Designing a nanobody against a DUF721 protein

The target is a DUF721 domain-containing protein from the bacterial candidate phyla, and the sequence used may be just one domain of it.

Target sequence: MRKMKSFQELARKTLSQKFQGDRMLGSLALKVVKAFLGIKKKADHLVGEEEITGYLRFQTLFLKTSDQNYKIILFREKQKLLAAINEQFQALGYPQRVEDLRFK

Starting nanobody: QVQLVESGGGLVQPGGSLRLSCAASRSIAGMVVVGWYRQAPGKERESVASHFTAFDPDYADSVKGRFTISRDNAKNTVYLQMNSLKPEDTAVYYCTTYDIIEFKKSWGQGTQVTVSS

Predicted complex (target, then binder):
């Protein structure tokens, strides 16, 4: 039998979901970038956390990597990568969009 | 877990054509990469075609100009149109997808393509 959650649990879950939602969208965008890099390197798996990290702030995905080849490839393909990210956001029902990719 | 089922394989004469289909158990709109691999007896599995959304498809040199990957998101189906088939195209063909939410590559069970006179 399903039990009804308390108002406090529902309120906490709602706030957590909004916070996790912003972090989740940044993680999703970064995963699109990682998948792209994995394909370009012909790797069997996605590029790992130690190779590139990032976060979404407002409408900009900030990326950090020490790999200069990644910076060159990602800068060259920026517009197509933004399109790919936003197509995934749209396909999954998210209204948010990423407008820019920048390196820290 | 997404399930992938390939179909459309068979026996065909050199110079012939086949269209492979890959039906997905759920929406492929969230699959950032779709692709086809093949494995001939005694050989390693090799990428044949792949499509990263928003980019042009990539093809193995051996099939470029003869094979075309496409997808129909409304039907949750990925296709491989194979034209001008050669005996060296004989292999088991596998459909793959990559779901960025699950961060995992999925494979079908494969469909046999045999090109011989």
């Amino acid at each position: 039998m399903r039990k009804m959650k308390s108002f406090q649990e529902l309120a906490r879950k709602t706030l957590s979901q909004k916070f996790q939602g912003d972090r989740m969208l940044g993680s999703l965008a970064l995963k699109v970038v990682k998948a792209f890099l994995g394909i370009k390197k012909k790797a069997d798996h996605l590029v790992g956390e130690e190779e590139i990290t990032g976060y979404l702030r407002f409408q900009t995905l900030f990326l950090k990597t020490s790999d200069q080849n990644y910076k060159i490839i990602l800068f060259r393909e920026k517009q197509k990568l933004l399109a790919a990210i936003n197509e995934q956001f749209q396909a999954l029902g998210y209204p948010q969009r990423v407008e820019d990719l920048r390196f820290k | 877990q997404v399930q992938l089922v390939e179909s459309g394989g068979g026996l065909v004469q050199p110079g012939g054509s086949l269209r492979l289909s890959c039906a997905a158990s759920r929406s492929i709109a969230g699959m950032v990469v779709v692709g086809w691999y093949r494995q001939a007896p005694g050989k390693e599995r090799e990428s044949v075609a792949s499509h990263f959304t928003a980019f042009d498809p990539d093809y193995a040199d051996s099939v470029k100009g003869r094979f075309t990957i496409s997808r129909d998101n409304a039907k949750n189906t990925v296709y491989l149109q194979m034209n001008s088939l050669k005996p060296e195209d004989t292999a088991v063909y596998y459909c793959t997808t990559y779901d960025i939410i699950e961060f995992k590559k999925s494979w079908g069970q494969g469909t046999q393509v045999t090109v011989s006179s």

The site is mostly helical, spanning target residues Leu28 to Ile39 and Glu77 to Leu92, with Asp44 and His45 in a loop. Numbering is sequential along each chain, not an antibody scheme. All structures and binding changes here are computed predictions, not measurements. Each candidate is made from the current lead and compared with it, beginning with the starting nanobody.

Is V32S+F52D predicted to strengthen or weaken the complex? It weakens it greatly, and no reliable binding arrangement emerges. In the current lead, binder Val32 touches target Gln88, while binder Phe52 rests on target Val32, Ala35, Phe36 and Ile39. A charged aspartate probably suits that hydrophobic patch poorly, though the serine may contribute.

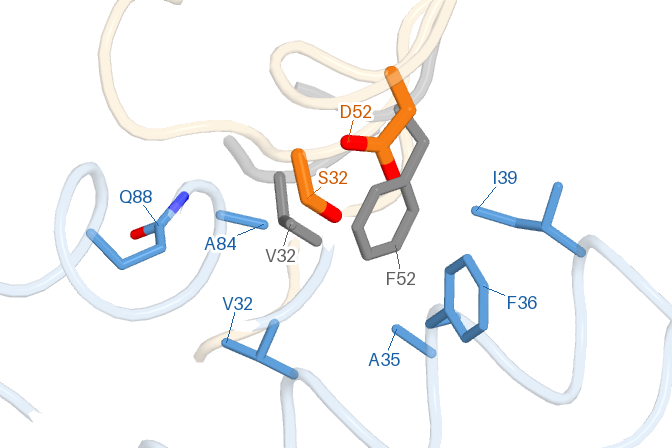
F52D and V32S near target Val32, Phe36, Ile39 and Gln88, with old side chains gray, new ones orange and target residues blue. The close-ups each come from a single predicted structure, whose polar contacts are dashed; a bond that most other predictions lack is treated as absent in the text.

In the model, does F52W+F103W tighten or loosen the complex? It loosens it. Binder Trp103 adds target Lys34 to its contacts, but Trp52 loses target Val32, and nearby Thr53 and Phe55 lose target Ala84 and Glu77, respectively. The larger ring at 52 may disturb the seating of CDR2.

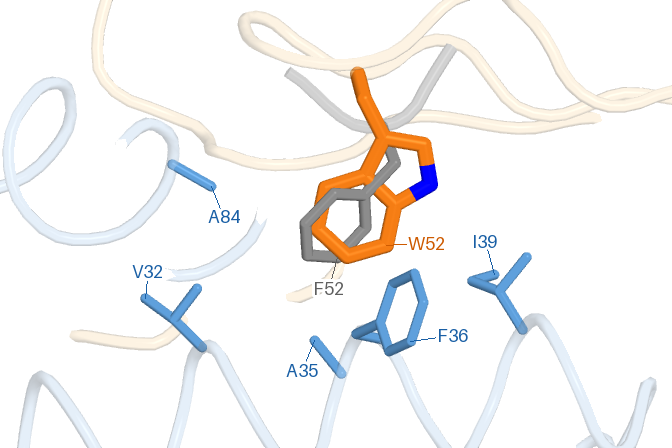
F52W beside target Val32, Ala35, Phe36 and Ile39.

Is Y98D+I101T expected to increase affinity? No, a decrease is expected. Binder Thr101 still touches target Leu92, but Asp98 loses the tyrosine's contact with target Leu46, and binder Phe103 comes away from target Lys31 and Leu46. A new backbone hydrogen bond from binder Ile100 to target Lys31 apparently cannot offset the lost packing.

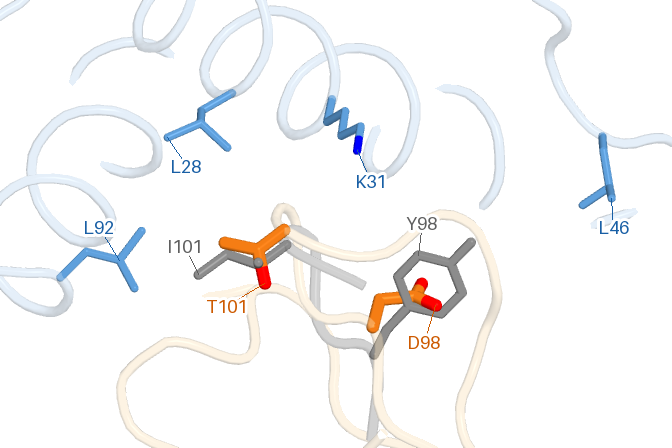
I101T and Y98D with target Leu28, Lys31, Leu46 and Leu92.

Is Y98F+F103W an upgrade for predicted binding? Yes, and it becomes the current lead. Without its hydroxyl, the binder's ring at 98 shifts from target Leu46 to Ala35. Binder Trp103 keeps target Lys31 and Leu46 and adds Lys34 and Ala35, plausibly because its broad ring covers more of the lysines' hydrocarbon stems. Either substitution could be responsible.

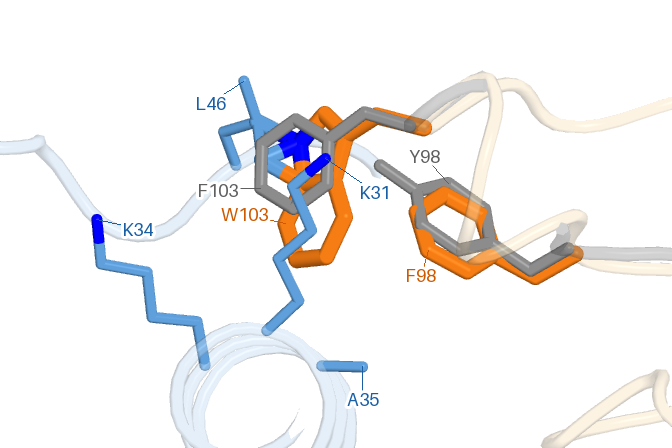
F103W and Y98F with target Lys31, Lys34, Ala35 and Leu46.

Does G30N+F55N+K105N strengthen or weaken the modelled complex? It weakens it sharply, leaving the nanobody without a dependable placement. Binder Gly30 only grazed the target, but Phe55 nestled among target Phe36, Glu77, Lys80 and Leu81, and Lys105 formed a salt bridge with target Asp44. Asparagine supplies neither the ring nor the charge.

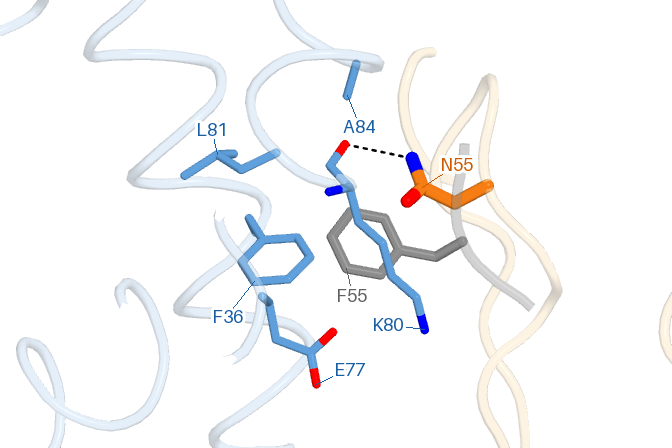
F55N among target Phe36, Glu77, Lys80 and Leu81.

Does V32Y+F55M+I100E tighten or loosen the computed complex? It loosens it so much that the pose becomes uncertain. Glutamate brings charge where binder Ile100 lay against target Lys31 and Val32, methionine removes the ring at 55, and tyrosine adds bulk by target Gln88. Any of these could be costly.

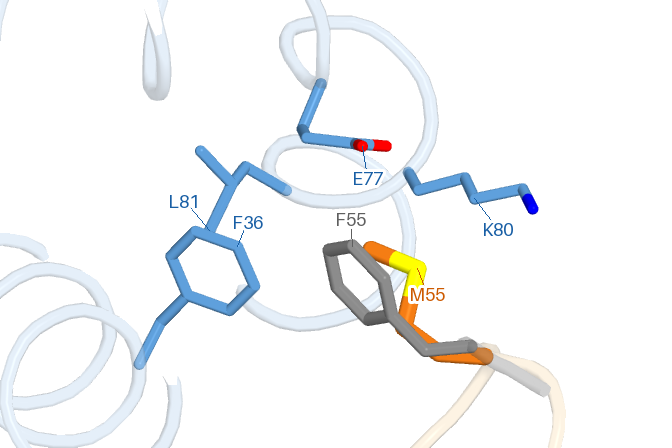
F55M, laid onto the earlier design's pose, with target Phe36, Glu77, Lys80 and Leu81.

Should F55K+D56T raise predicted affinity? No, a large drop is expected, with no trustworthy pose. Binder Asp56 only brushed target Lys80, so suspicion falls on replacing Phe55. Lysine might pair with target Glu77, but it offers no flat face for target Phe36 and Leu81.

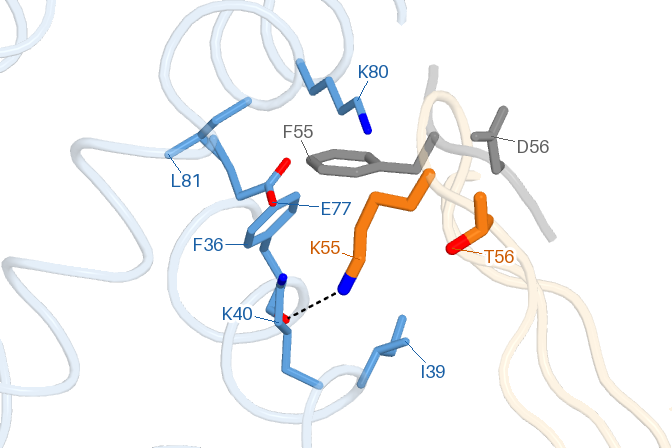
F55K and D56T near target Phe36, Glu77, Lys80 and Leu81.

Does F98L+W103F+K105G improve on the current lead in predicted binding? No, it is a major downgrade. Binder Leu98 hardly reaches target Ala35, Phe103 gives up target Lys34 and Ala35, and Gly105 loses the salt bridge to target Asp44. Shrinking all three side chains seems to strip away much of CDR3's grip.

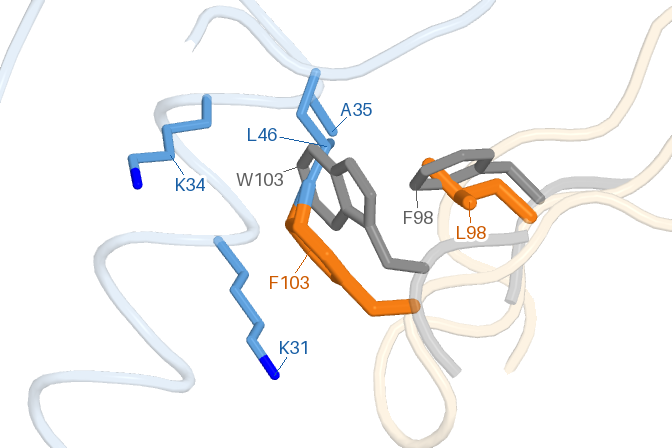
W103F and F98L with target Lys31, Lys34, Ala35 and Leu46.

Is A29I+V32Q+F98W predicted to strengthen or weaken the complex? It weakens it greatly, despite new contacts. Binder Gln32 hydrogen-bonds to target Gln88 and the Ala84 backbone, and Trp98 touches target Leu46 as well as Ala35. However, binder Ile29 finds no steady partner, Trp103 loses target Ala35 and Thr53 loses target Ala84. The bulkier residues may displace their neighbours, but the contacts hardly explain so large a drop.

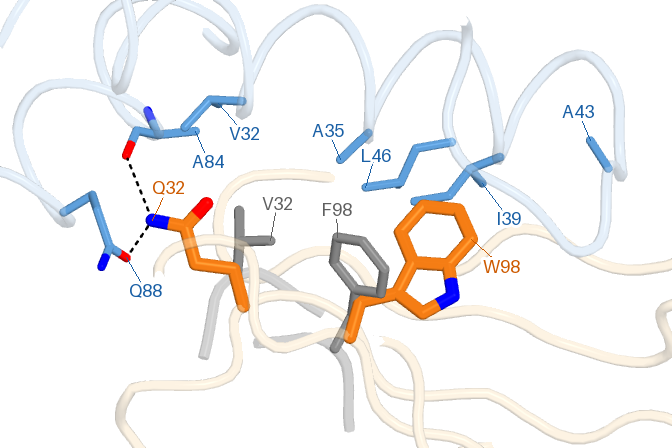
F98W and V32Q near target Ala35, Leu46, Ala84 and Gln88.

In the model, does F52M+A54V tighten or loosen the complex? It loosens it. Binder Met52 reaches the same patch as phenylalanine, though a flexible chain may fill it less well. Val54 keeps target Ala84 but loses Ala83, and binder Thr53 loses target Ala84. The decline comes despite a new salt bridge from binder Asp58 to target Lys40.

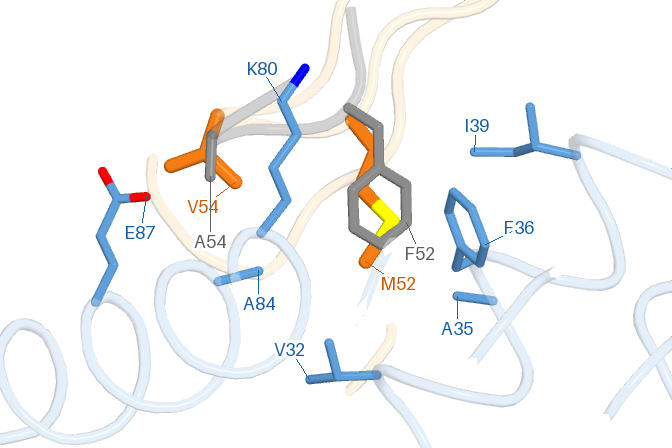
F52M and A54V near target Val32, Phe36, Ile39 and Ala84.

Is G30V+D58T+I101R expected to increase affinity? Yes, and this candidate becomes the current lead. Where glycine barely met the target, binder Val30 sits against target Ala91 and Leu92, and the backbone of binder Ala29 gains a hydrogen bond to target Gln88. Arg101 keeps the contact with target Leu92, and position 58 has no steady contact before or after. The added hydrophobic cover is a plausible cause, though it is not tested alone.

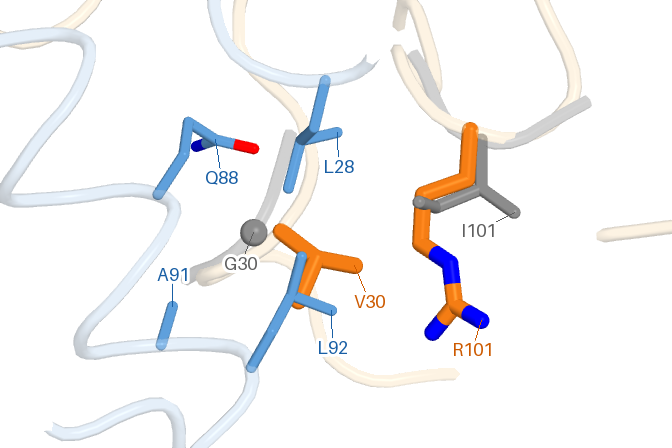
I101R and G30V with target Leu28, Gln88, Ala91 and Leu92.

Is V33T+T53V an upgrade for predicted binding? Yes, and both substitutions are carried forward. Binder Thr33, similar in shape to valine, keeps target Ile39 while adding packing and a hydrogen bond with target His45. Binder Val53 stays on target Ala84 but gives up the hydrogen bond to Glu87, which therefore appears dispensable.

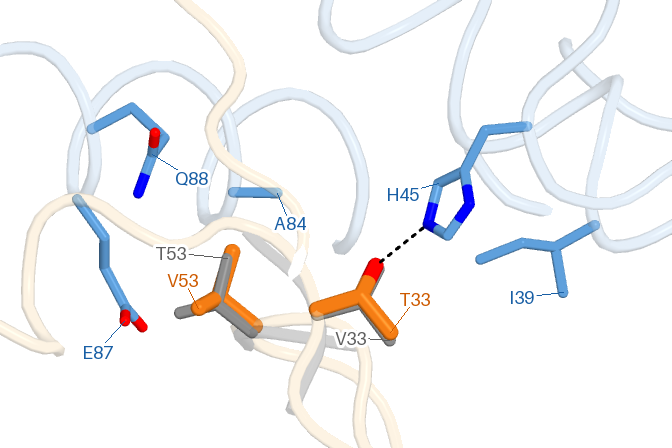
T53V and V33T with target Ile39, His45, Ala84 and Glu87.

Does A29Q+R101T+W103Y strengthen or weaken the modelled complex? It weakens it. Binder Gln29 and Thr101 preserve their predecessors' contacts, but Tyr103 holds only target Lys31, letting go of Lys34 and Ala35. Binder Thr33 also loses target Ile39 and its hydrogen bond to His45. The smaller ring at 103 is a likely contributor.

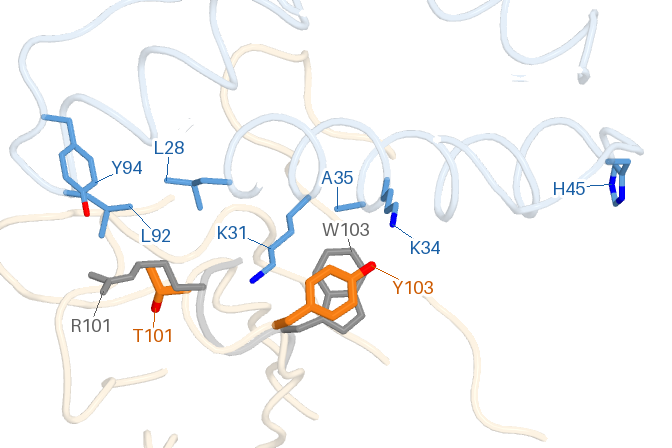
W103Y and R101T near target Lys31, Lys34, Ala35 and Leu92.

Does V53T+K105R tighten or loosen the computed complex? It loosens it. Binder Thr53 restores the hydrogen bond to target Glu87, but Arg105 only skims target Asp44, where lysine made a salt bridge, and binder Thr33 slips off target Ile39. Keeping the positive charge seems insufficient without the right geometry.

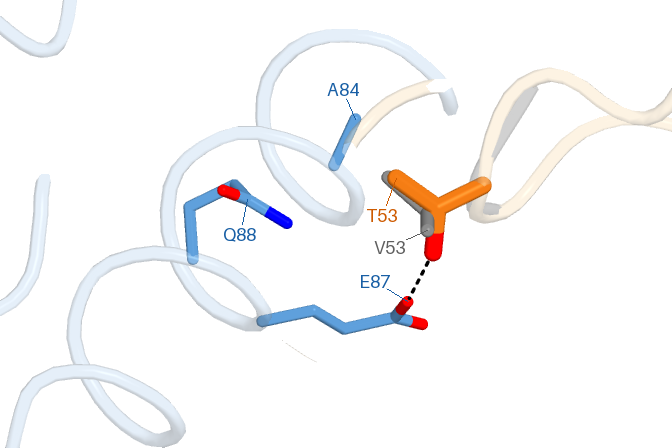
V53T beside target Ala84, Glu87 and Gln88.

Should V53H+A54Q raise predicted affinity? No, a steep fall is expected, and the model cannot place the nanobody with confidence. Binder Val53 lay against target Ala84, and Ala54 against target Ala83 and Ala84. Such a close approach to the helix probably leaves little room for larger, polar side chains.

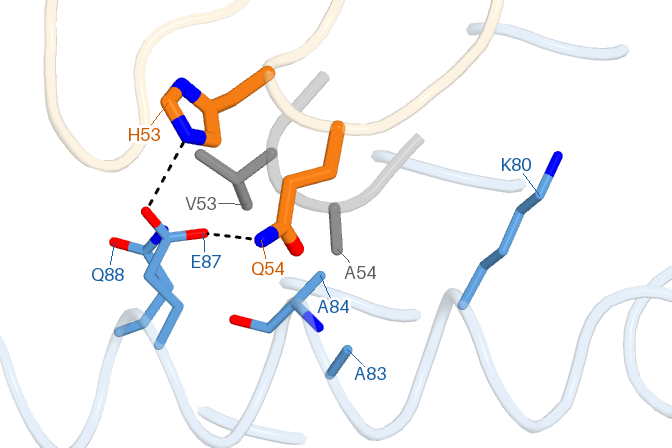
A54Q and V53H near target Lys80, Ala83, Ala84 and Glu87.

Does V30G+T33V improve on the current lead in predicted binding? No, it is a downgrade. Binder Gly30 loses the packing on target Ala91 and Leu92, and Val33 keeps target Ile39 but loses His45. Binder Phe98, which in the current lead rests on target His45, also lets go. This double reversal suggests that at least one of Val30 and Thr33 contributes.

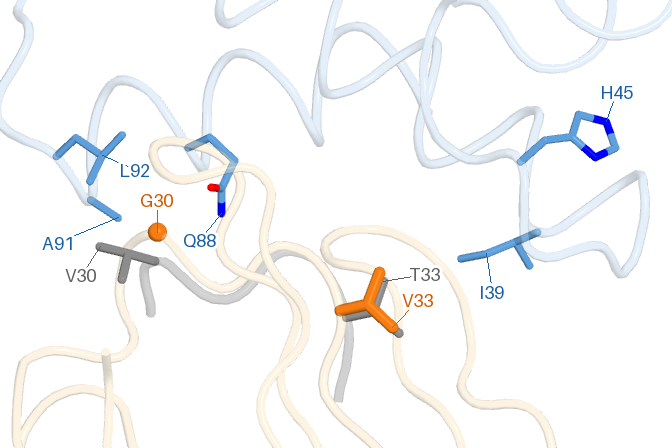
V30G and T33V with target Ile39, His45, Ala91 and Leu92.

Is F98M+R101Y predicted to strengthen or weaken the complex? It weakens it greatly. Binder Met98 leaves target His45 and only brushes Ala35 and Leu46, while Tyr101 moves from target Leu92 to Leu28. Binder Thr33 loses target His45 too, suggesting that the ring at 98 helps organise this corner.

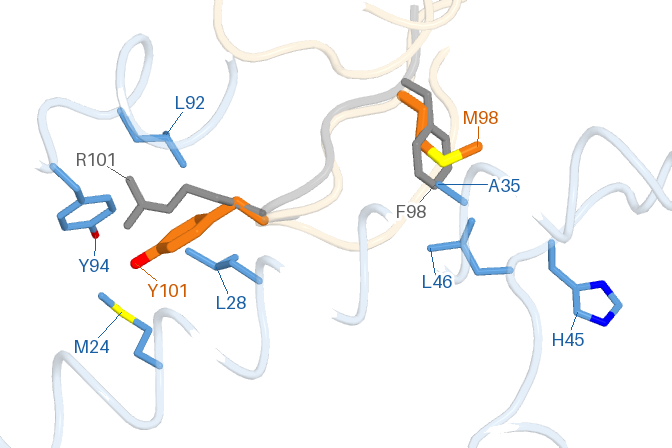
R101Y and F98M near target Leu28, Ala35, His45 and Leu92.

In the model, does A54V+F55W tighten or loosen the complex? It loosens it. Binder Val54 adds target Lys80, and Trp55 keeps phenylalanine's partners while hydrogen-bonding to target Glu77. Yet binder Phe52 loses target Val32 and Thr33 loses target Ile39, so the extra bulk may lift neighbouring residues off the surface.

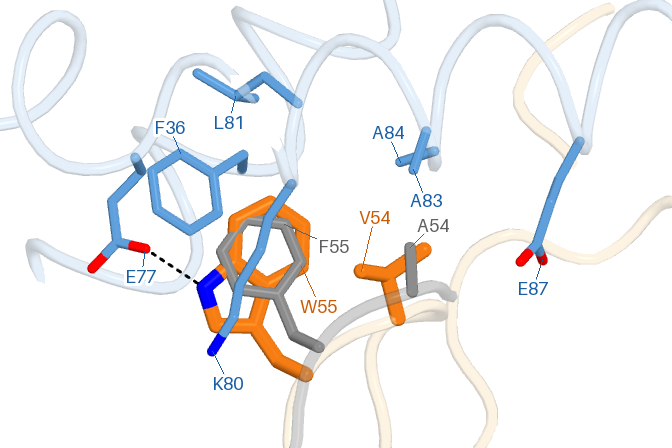
F55W and A54V with target Phe36, Glu77, Lys80, Leu81 and Ala84.

Is A54I+F98Y+R101I expected to increase affinity? No, a large decrease is expected, and no convincing pose remains. Binder Tyr98 and Ile101 were both accommodated in the starting design, which casts suspicion on Ile54 crowding target Ala83 and Ala84. The reversals could also matter in this changed setting.

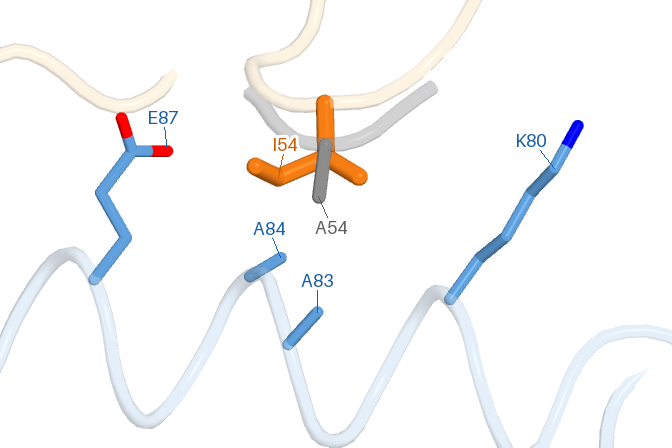
A54I beside target Lys80, Ala83, Ala84 and Glu87.

The best design overall carries G30V+V33T+T53V+D58T+Y98F+I101R+F103W. Its modelled interface is confident, and it is predicted to bind far better than the start.

Final nanobody: QVQLVESGGGLVQPGGSLRLSCAASRSIAVMVTVGWYRQAPGKERESVASHFVAFDPTYADSVKGRFTISRDNAKNTVYLQMNSLKPEDTAVYYCTTFDIREWKKSWGQGTQVTVSS

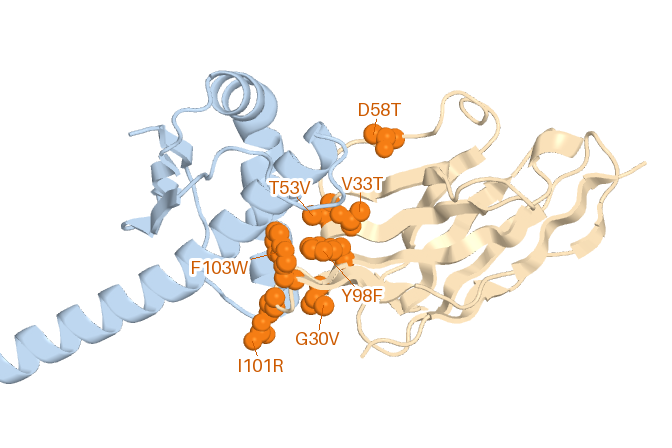
The whole final complex, with the target pale blue, the binder pale orange and side chains that differ from the start as orange spheres.

What does this target want from a binder? Every candidate combines substitutions, so individual preferences are inferences. In CDR2, the predictions favor phenylalanine at binder positions 52 and 55, on the hydrophobic surface around target Phe36, with compact Val53 and Ala54 against target Ala84. In CDR1, they favor valine at 30 for target Ala91 and Leu92, valine at 32 by target Gln88, and threonine at 33 to hydrogen-bond with target His45.

In CDR3, they favor Phe98 by target His45, hydrophobic Ile100 by target Leu28 and Val32, Arg101 along target Leu92, broad Trp103 across target Lys31, Lys34 and Ala35, and Lys105 paired with target Asp44. They argue against polar or charged replacements for the binder's aromatic residues, extra bulk at positions 52 to 55, and new hydrogen bonds gained at the expense of existing packing.